# A minibinder for a Moritella outer membrane protein

Our target was an outer membrane protein from Moritella.

Target sequence: MKKQLLALTILTALSNNVTADMLGTYFGADVWKSGVDGTLSYNNTDFTTDYEDTYNYRIYAKFEHPIPLIPNVALSLSNIDIEGSSAGENINLKTVDFTLYYEFLDNDIVSLDAGVTWRQLNGTFEDGSTDVSFSGPLPMGYAYGEVGLPMFPLKAFAMINAIGITGDVYGDAEIGLAFMINPGYVLDWSIRAGYRIQQLDFKVDDVKADATIDGVFVGLEGHF

Starting minibinder: QLEPIVKLVQSLISVASQARDILEPFKDNPVARMLIRLLEKPIDILEDIDDELERAARRRRRQ

Predicted complex (target, then binder):
């Protein structure tokens, strides 16, 4: 069966079985201007990079439904390029996230979600004479919350994905504000701005990371 | 004009600072340390914004 026909059939089935009040779909993209601080090791050889401003991208979608025993689903794709200014160092990290979550509270003012994220991490490290690839799954706890701010078309939000193992942590967290452009429409949009931190404290194959990536981000989110 | 924005910024600083203070006793925990770091940069940014807004408000009262 051709991919185009299958995609059309799936979209048609979703359209026929859904009302706007019973389902919620969020989709968005953001740009993260981030700096890196820390070390990366391969075979017990440490690499410390001078960070440069890097622009990293994330796209995501969330699918919410009214059935209380079935979790909601989120997908996220991220690409992080980290360029060193010395010795031609380059680190690339690609992630694919699957999140299953429940809404514990969702009213017009406050939303609280919690669940689990399965992150598939794929990375490369290059320094002109060394070319290393690594990959691995990273199960994490997930939480998300938001609260509306009176007097303004604004929400404050926070999200965390983290796991602590043997006293170390791998984590990815953000906080920020969302400006609601056209609340109340079937398709509504928000501009998001905030601060994101990612703590990389892990060992995969012969690669060790002890680094922090943090910086401001801005993005656009649609909801229907 | 400036008053609602000043109050918003000061409220955000207060909430973020209280969250950091609640986390401070737990700073031996690496997740708590990460969250403290996450809060400190936005607090600094908001404090700079508050200083600029305070200067702007003072200029308007003198005129």
């Amino acid at each position: 069966m051709k991919k185009q026909l299958l995609a059309l059939t799936i979209l048609t089935a979703l359209s026929n079985n859904v009302t706007a009040d019973m389902l919620g779909t969020y989709f968005g993209a953001d740009v993260w201007k981030s700096g890196v601080d820390g070390t990366l090791s391969y075979n017990n050889t440490d690499f410390t990079t001078d960070y440069e401003d890097t622009y990293n991208y994330r796209i995501y979608a969330k699918f919410e439904h009214p059935i209380p025993l079935i979790p909601n689903v989120a997908l996220s794709l991220s690409n992080i390029d980290i360029e060193g200014s010395s010795a031609g160092e380059n680190i690339n990290l690609k992630t694919v996230d699957f999140t299953l979550y429940y809404e514990f509270l969702d009213n017009d003012i406050v939303s609280l979600d919690a669940g689990v994220t399965w992150r598939q991490l794929n990375g490369t490290f290059e320094d002109g004479s060394t070319d290393v690839s690594f990959s691995g799954p990273l199960p994490m706890g997930y939480a998300y919350g938001e609260v509306g701010l009176p007097m303004f078309p604004l929400k404050a939000f926070a999200m965390i994905n983290a796991i602590g193992i043997t006293g170390d942590v791998y984590g990815d967290a953000e906080i920020g504000l969302a400006f609601m452009i056209n609340p109340g429409y079937v398709l509504d949009w928000s501009i998001r701005a905030g601060y994101r931190i990612q703590q990389l404290d892990f060992k995969v194959d012969d690669v060790k990371a002890d680094a922090t990536i943090d910086g401001v981000f801005v993005g656009l989110e649609g909801h229907f | 004009q400036l008053e609602p924005i000043v109050k918003l910024v000061q409220s955000l600083i207060s909430v973020a600072s209280q969250a950091r203070d609640i986390l401070e006793p737990f700073k031996d925990n690496p997740v708590a340390r990460m969250l403290i770091r996450l809060l400190e940069k936005p607090i600094d940014i908001l404090e700079d914004i508050d200083d600029e807004l305070e200067r702007a408000a003072r200029r308007r009262r003198r005129q």

The structures and binding effects here were all computed, not measured.

## Helix 2 and the target's strands

We begin with L8Q+M34V+L39Q+K41E. In the binder, L8 rested on target F152, M34 lay across I160, G171, I197 and Q199, L39 grazed I175, and K41 leaned on Y195. The predicted interaction lost strength against the starting design, our first working design. No reliable pose emerged, perhaps because so much nonpolar surface went at once.

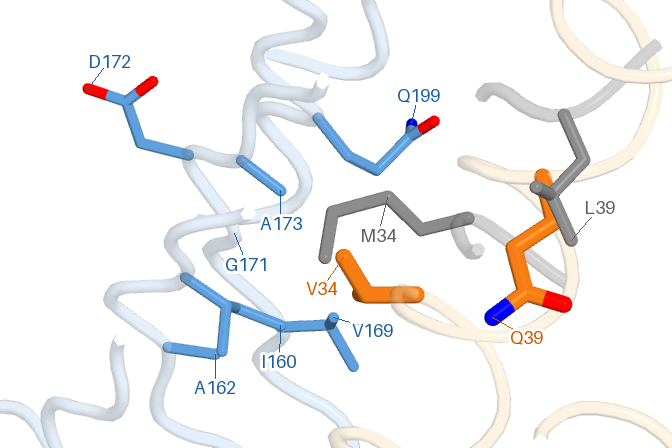
M34V and L39Q near target I160, G171 and Q199, with old side chains gray, new ones orange and target residues blue. Here and below, any dashes link polar atoms that lie close in one sampled model; the text goes by what most predictions agree on, which may be fewer bonds.

Next came P4F+V9I+R37K+I49D. Binder P4 brushed target F152, V9 and I49 had no lasting partner, and R37 lay against I197 while hydrogen-bonding to T212. Relative to the working design, this set was predicted to disfavor complex formation. Its placement was uncertain. Lysine may not reproduce arginine's hydrogen bonding, though any of the substitutions could have been responsible.

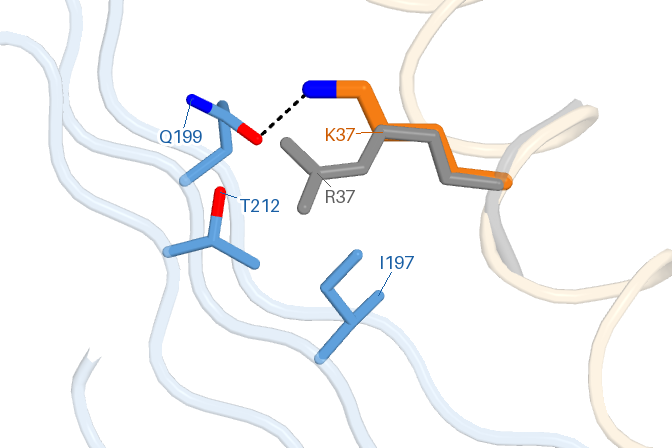
R37K beside target I197, Q199 and T212.

In P30I+L35M+L39I+K41R, the original residues touched target V169, I160, I175 (lightly) and Y195, respectively. The variant was predicted to perform worse than the working design. It had no dependable pose, so contacts could not explain why these mostly conservative changes cost it.

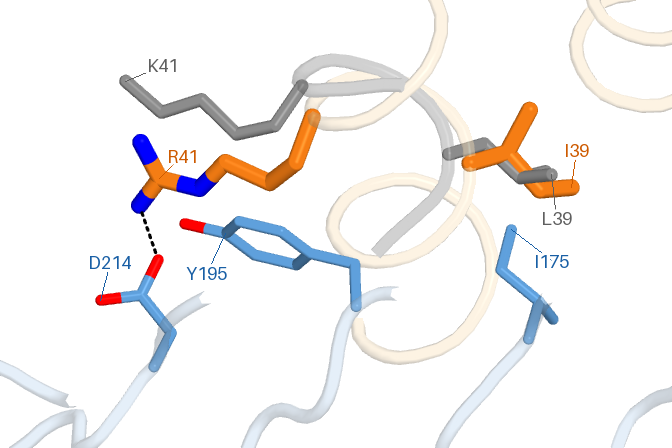
K41R and L39I with target I175, Y195 and D214.

L35Y+L38Y replaced binder L35, which sat on target I160, and L38, which nestled among A173, E174, I175, Y195, R196 and I197. Predicted binding came out weaker than for the working design. The complex could not be placed with confidence, plausibly because tyrosine was too bulky or polar for at least one site.

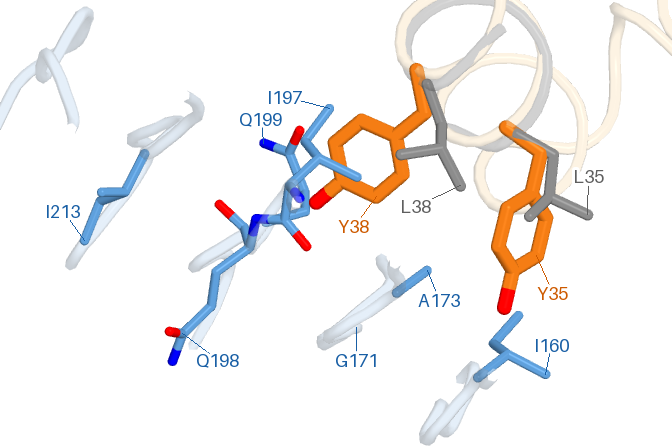
L38Y and L35Y, laid onto the earlier design's pose, near target I160, A173 and I197.

## Around binder positions 31 and 42

Now take V6I+V31L. Binder V6 made no regular contact, and V31 just reached target I160. The modelled interaction gained strength, and this became the working design. I6 still had no partner, while L31 lightly touched A162 and V169 as well as I160. Leucine's longer reach over this nonpolar patch may have helped, although neither substitution was tried alone.

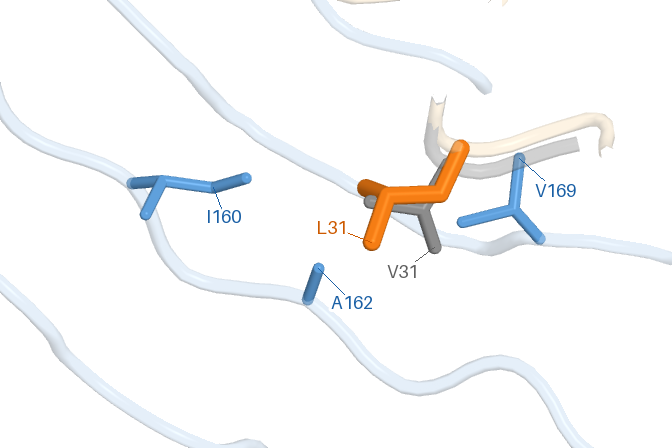
V31L beside target I160, A162 and V169.

P42E changed a helix 2 proline that rested on target I175 and Y195. Relative to the working design, it seemed to disfavor complex formation in the prediction. E42 kept only I175, and binder L38 lost target R196, although L31 settled onto A162 and V169. A negative charge may sit poorly beside the nonpolar I175.

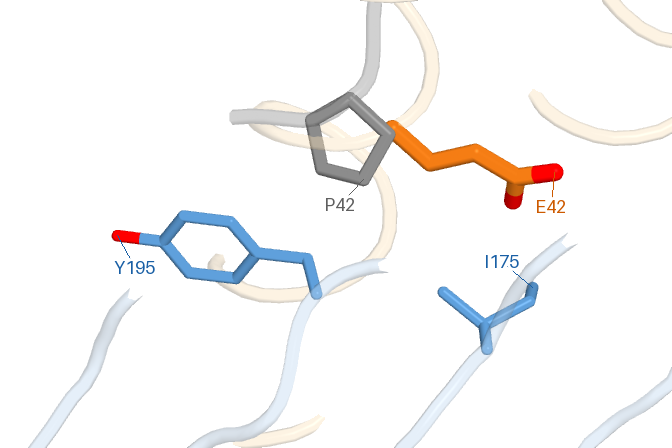
P42E with target I175 and Y195.

L31M+P42A altered that same proline and the leucine that skimmed target I160, A162 and V169. The variant was predicted to perform far worse than the working design. With no trustworthy pose, we could not tell whether flexible methionine, small alanine or both were to blame.

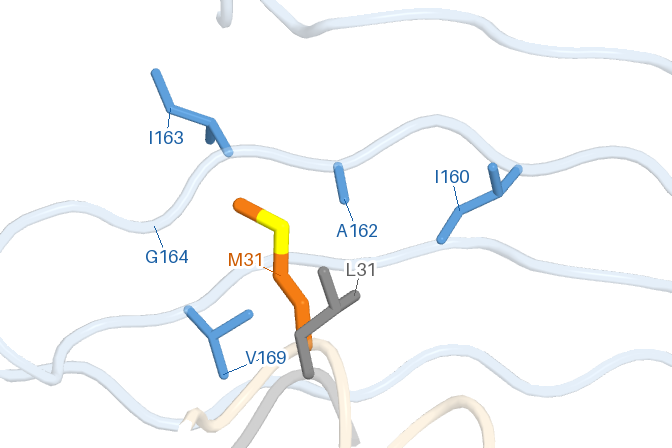
L31M near target I160, A162 and V169.

E54M changed a helix 2 residue with no steady partner on the target. Computed binding came out about equal to the working design, which stayed as it was. M54 found no partner either, and firmer contact between binder L31 and target V169 brought no evident benefit.

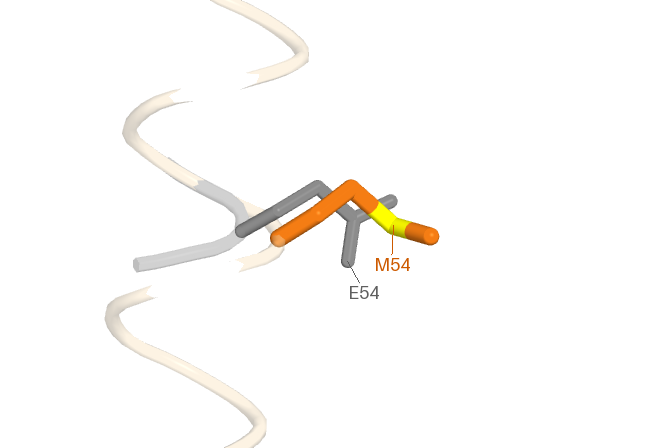
E54M, with no target residue close enough to draw.

P42T returned to the proline on target I175 and Y195. The predicted interaction gained strength over the working design, and we carried T42 forward. Threonine kept I175 but not Y195. Binder L31 settled onto A162 and V169, and binder R37 formed a salt bridge with target D37, while M34 lost I160 and L38 lost R196. Glutamate had caused several of the same shifts, so the advantage may have come from the salt bridge, or from a small, uncharged side chain beside I175.

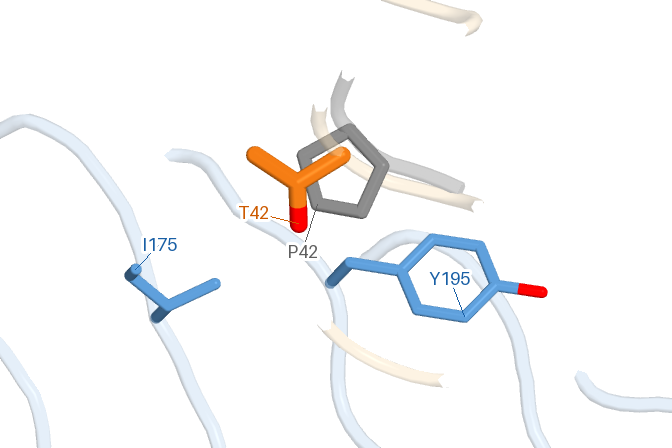
P42T with target I175 and Y195.

L38I swapped the leucine seated among target A173, E174, I175, Y195 and I197 for its isomer. Relative to the working design, it was predicted to strongly disfavor complex formation. I38 touched the same residues, and binder M34 regained I160, but the salt bridge to target D37 and the contact between T42 and I175 disappeared. Isoleucine branches closer to the backbone, which may have shifted how the helix sat.

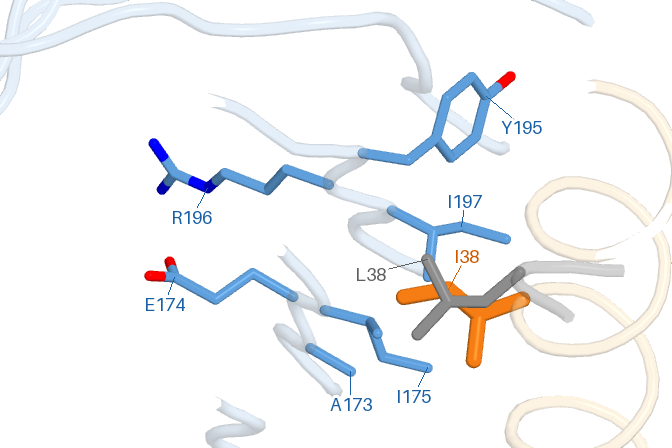
L38I among target A173, E174, I175, Y195, R196 and I197.

## Helix 1 and the target's loop residues

On helix 1, L12M replaced a leucine lying on target L177. The variant was predicted to perform on par with the working design and was not kept. M12 still covered L177, suggesting that another nonpolar chain could serve. Binder T42 lost I175 here too, so that loss alone probably did not explain the L38I result.

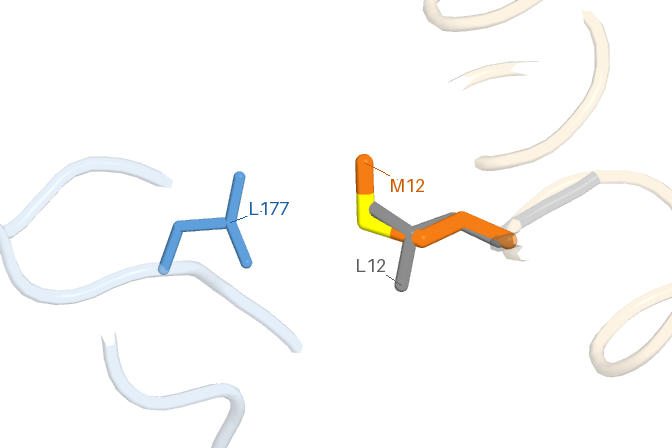
L12M beside target L177.

I5M+V15A+Q18T+E24M also fell on helix 1, where, of these residues, only I5 had a steady partner, target F152. Predicted binding came out stronger than for the working design, and the whole set was carried forward. M5 stayed on F152, and the others remained off the interface. Methionine may fit the aromatic ring better, but the contacts did not explain the gain or single out a substitution.

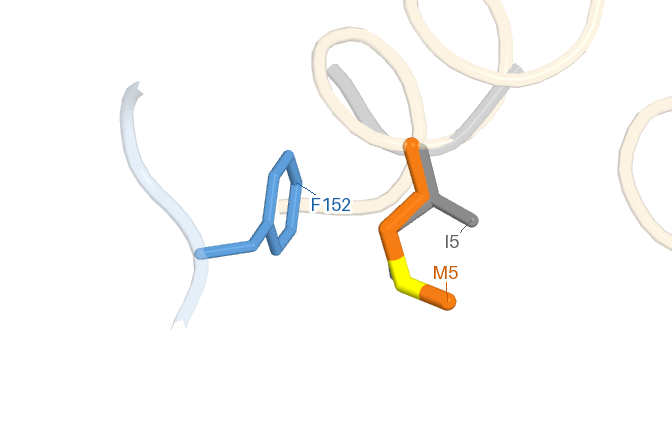
I5M beside target F152.

L12K changed a leucine that by then touched target L149 as well as L177. The modelled interaction lost a great deal of strength against the working design, and no convincing pose remained. Since methionine had been tolerated, the likely problem was placing a charge against the target's leucines.

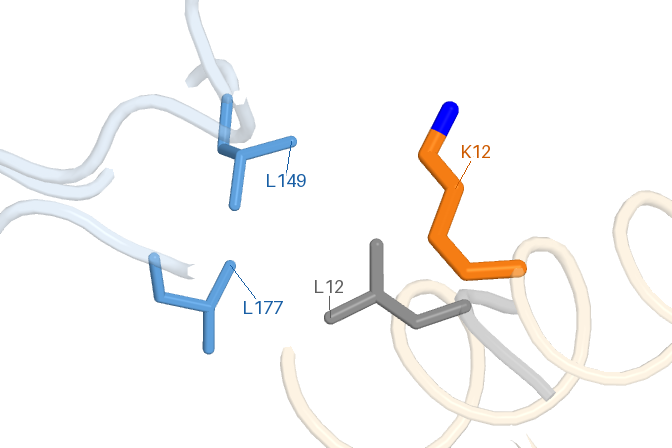
L12K with target L149 and L177.

## Binder contacts around F152, Y195 and I197

Consider P4S+R37Q. Binder P4 now rested on target F152, while binder R37 formed salt bridges with target D37 and D214 and lay against I197 and T212. Relative to the working design, the pair was predicted to strongly disfavor complex formation. S4 only grazed F152, and Q37 retained just I197. Neutral glutamine cannot form salt bridges, a likely cause, though serine's poorer packing may have contributed.

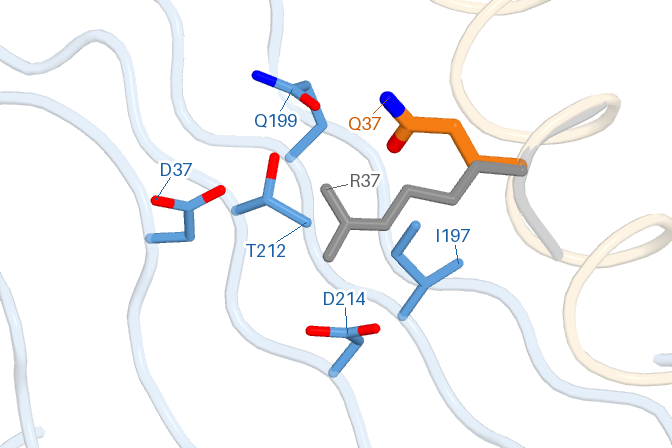
R37Q with target D37, I197, T212 and D214.

In P4Y+L35V+K41L+I45P, the original P4 touched target F152, L35 touched I160, and K41 and I45 both touched Y195. The variant was predicted to perform far worse than the working design. Its pose was unresolved. A new proline could have distorted helix 2, but that explanation was not tested separately.

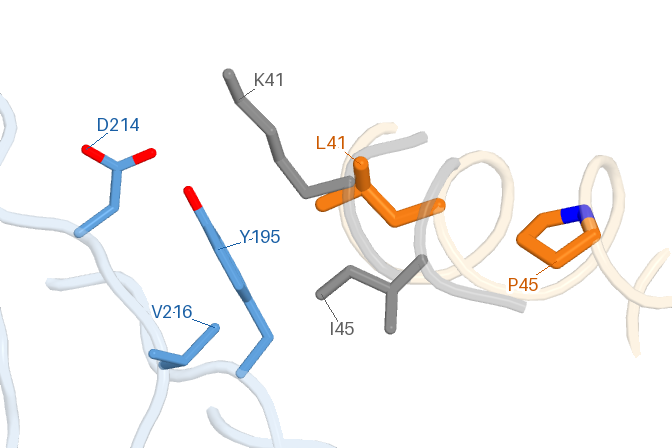
K41L and I45P near target Y195, D214 and V216.

M5F+L38I changed the methionine on target F152 and the leucine among A173, E174, I175, Y195 and I197. Computed binding came out far weaker than for the working design. Both new residues kept those partners, and binder L39 gained I175, but L31 lost V169, T42 lost I175, and the salt bridge to target D37 broke again. This echoed L38I alone, so we learned little about F5.

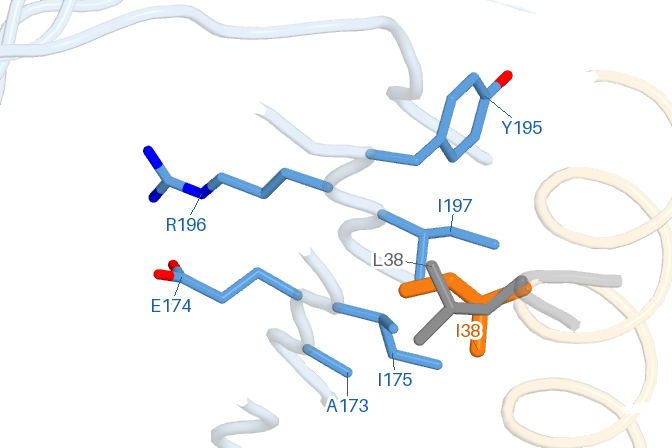
L38I among target A173, I175, Y195 and I197.

A57L enlarged a residue late in helix 2 that had no regular target contact. The predicted interaction kept about the strength of the working design, and A57 was retained. L57 also stayed clear of the target, which presumably explained the indifference.

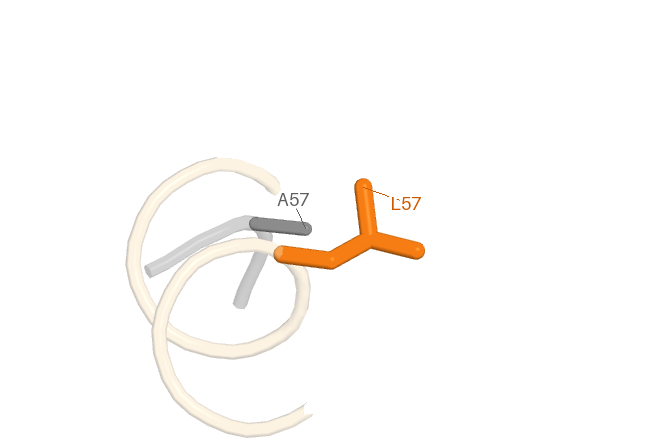
A57L, with no target residue near enough to show.

R37A+L38F replaced the arginine paired with target D37 and D214 and the neighboring leucine seated by A173, I175, Y195 and I197. Relative to the working design, it was predicted to strongly disfavor complex formation. No credible pose was found. Alanine removed the charge and phenylalanine may have crowded the site, but we could not separate the effects.

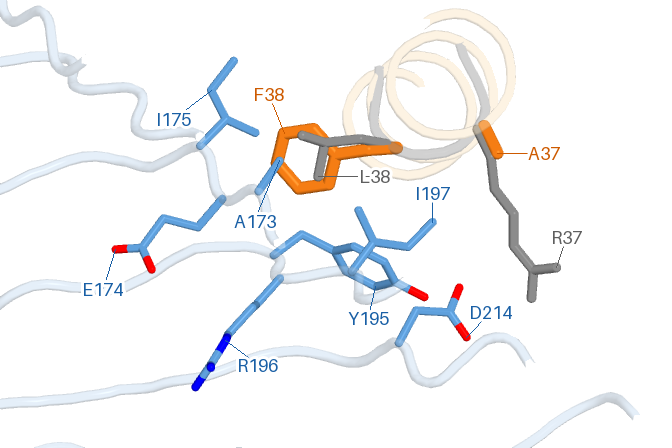
L38F and R37A, laid onto the earlier design's pose, near target I175, Y195, I197 and D214.

## The interface as a whole

The best design carried I5M+V6I+V15A+Q18T+E24M+V31L+P42T. Its predicted binding was far better than at the start, and its interface was modelled with confidence.

Final sequence: QLEPMIKLVQSLISAASTARDILMPFKDNPLARMLIRLLEKTIDILEDIDDELERAARRRRRQ

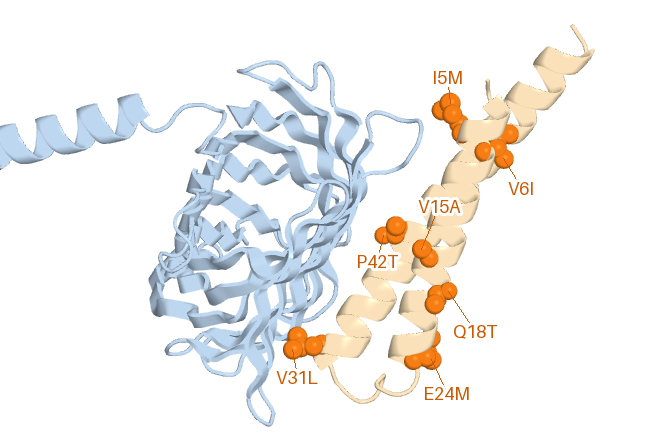
The final complex, with the target pale blue, the binder pale orange and side chains that differ from the start as orange spheres.

So what did this target want? The predictions favored a largely nonpolar face with one well-placed positive charge. On binder helix 2, that meant L38 among target A173, I175, Y195 and I197, with R37 reaching the target's D37 and D214. Around them, P30, L31, M34 and L35 covered the patch from target I160 and V169 to Q199, while K41 and I45 lay on Y195. Beside I175, position 42 did better with threonine than with proline or glutamate.

On binder helix 1, the predictions favored nonpolar P4, M5 and L8 against target F152, and leucine or methionine at position 12 against L177. They argued against lysine at 12, glutamate at 42 and isoleucine at 38. Variants with aromatics at 38 or without arginine at 37 also fared worse, though always alongside other substitutions. Adding nonpolar side chains at 54 or 57, away from the target, brought no predicted benefit.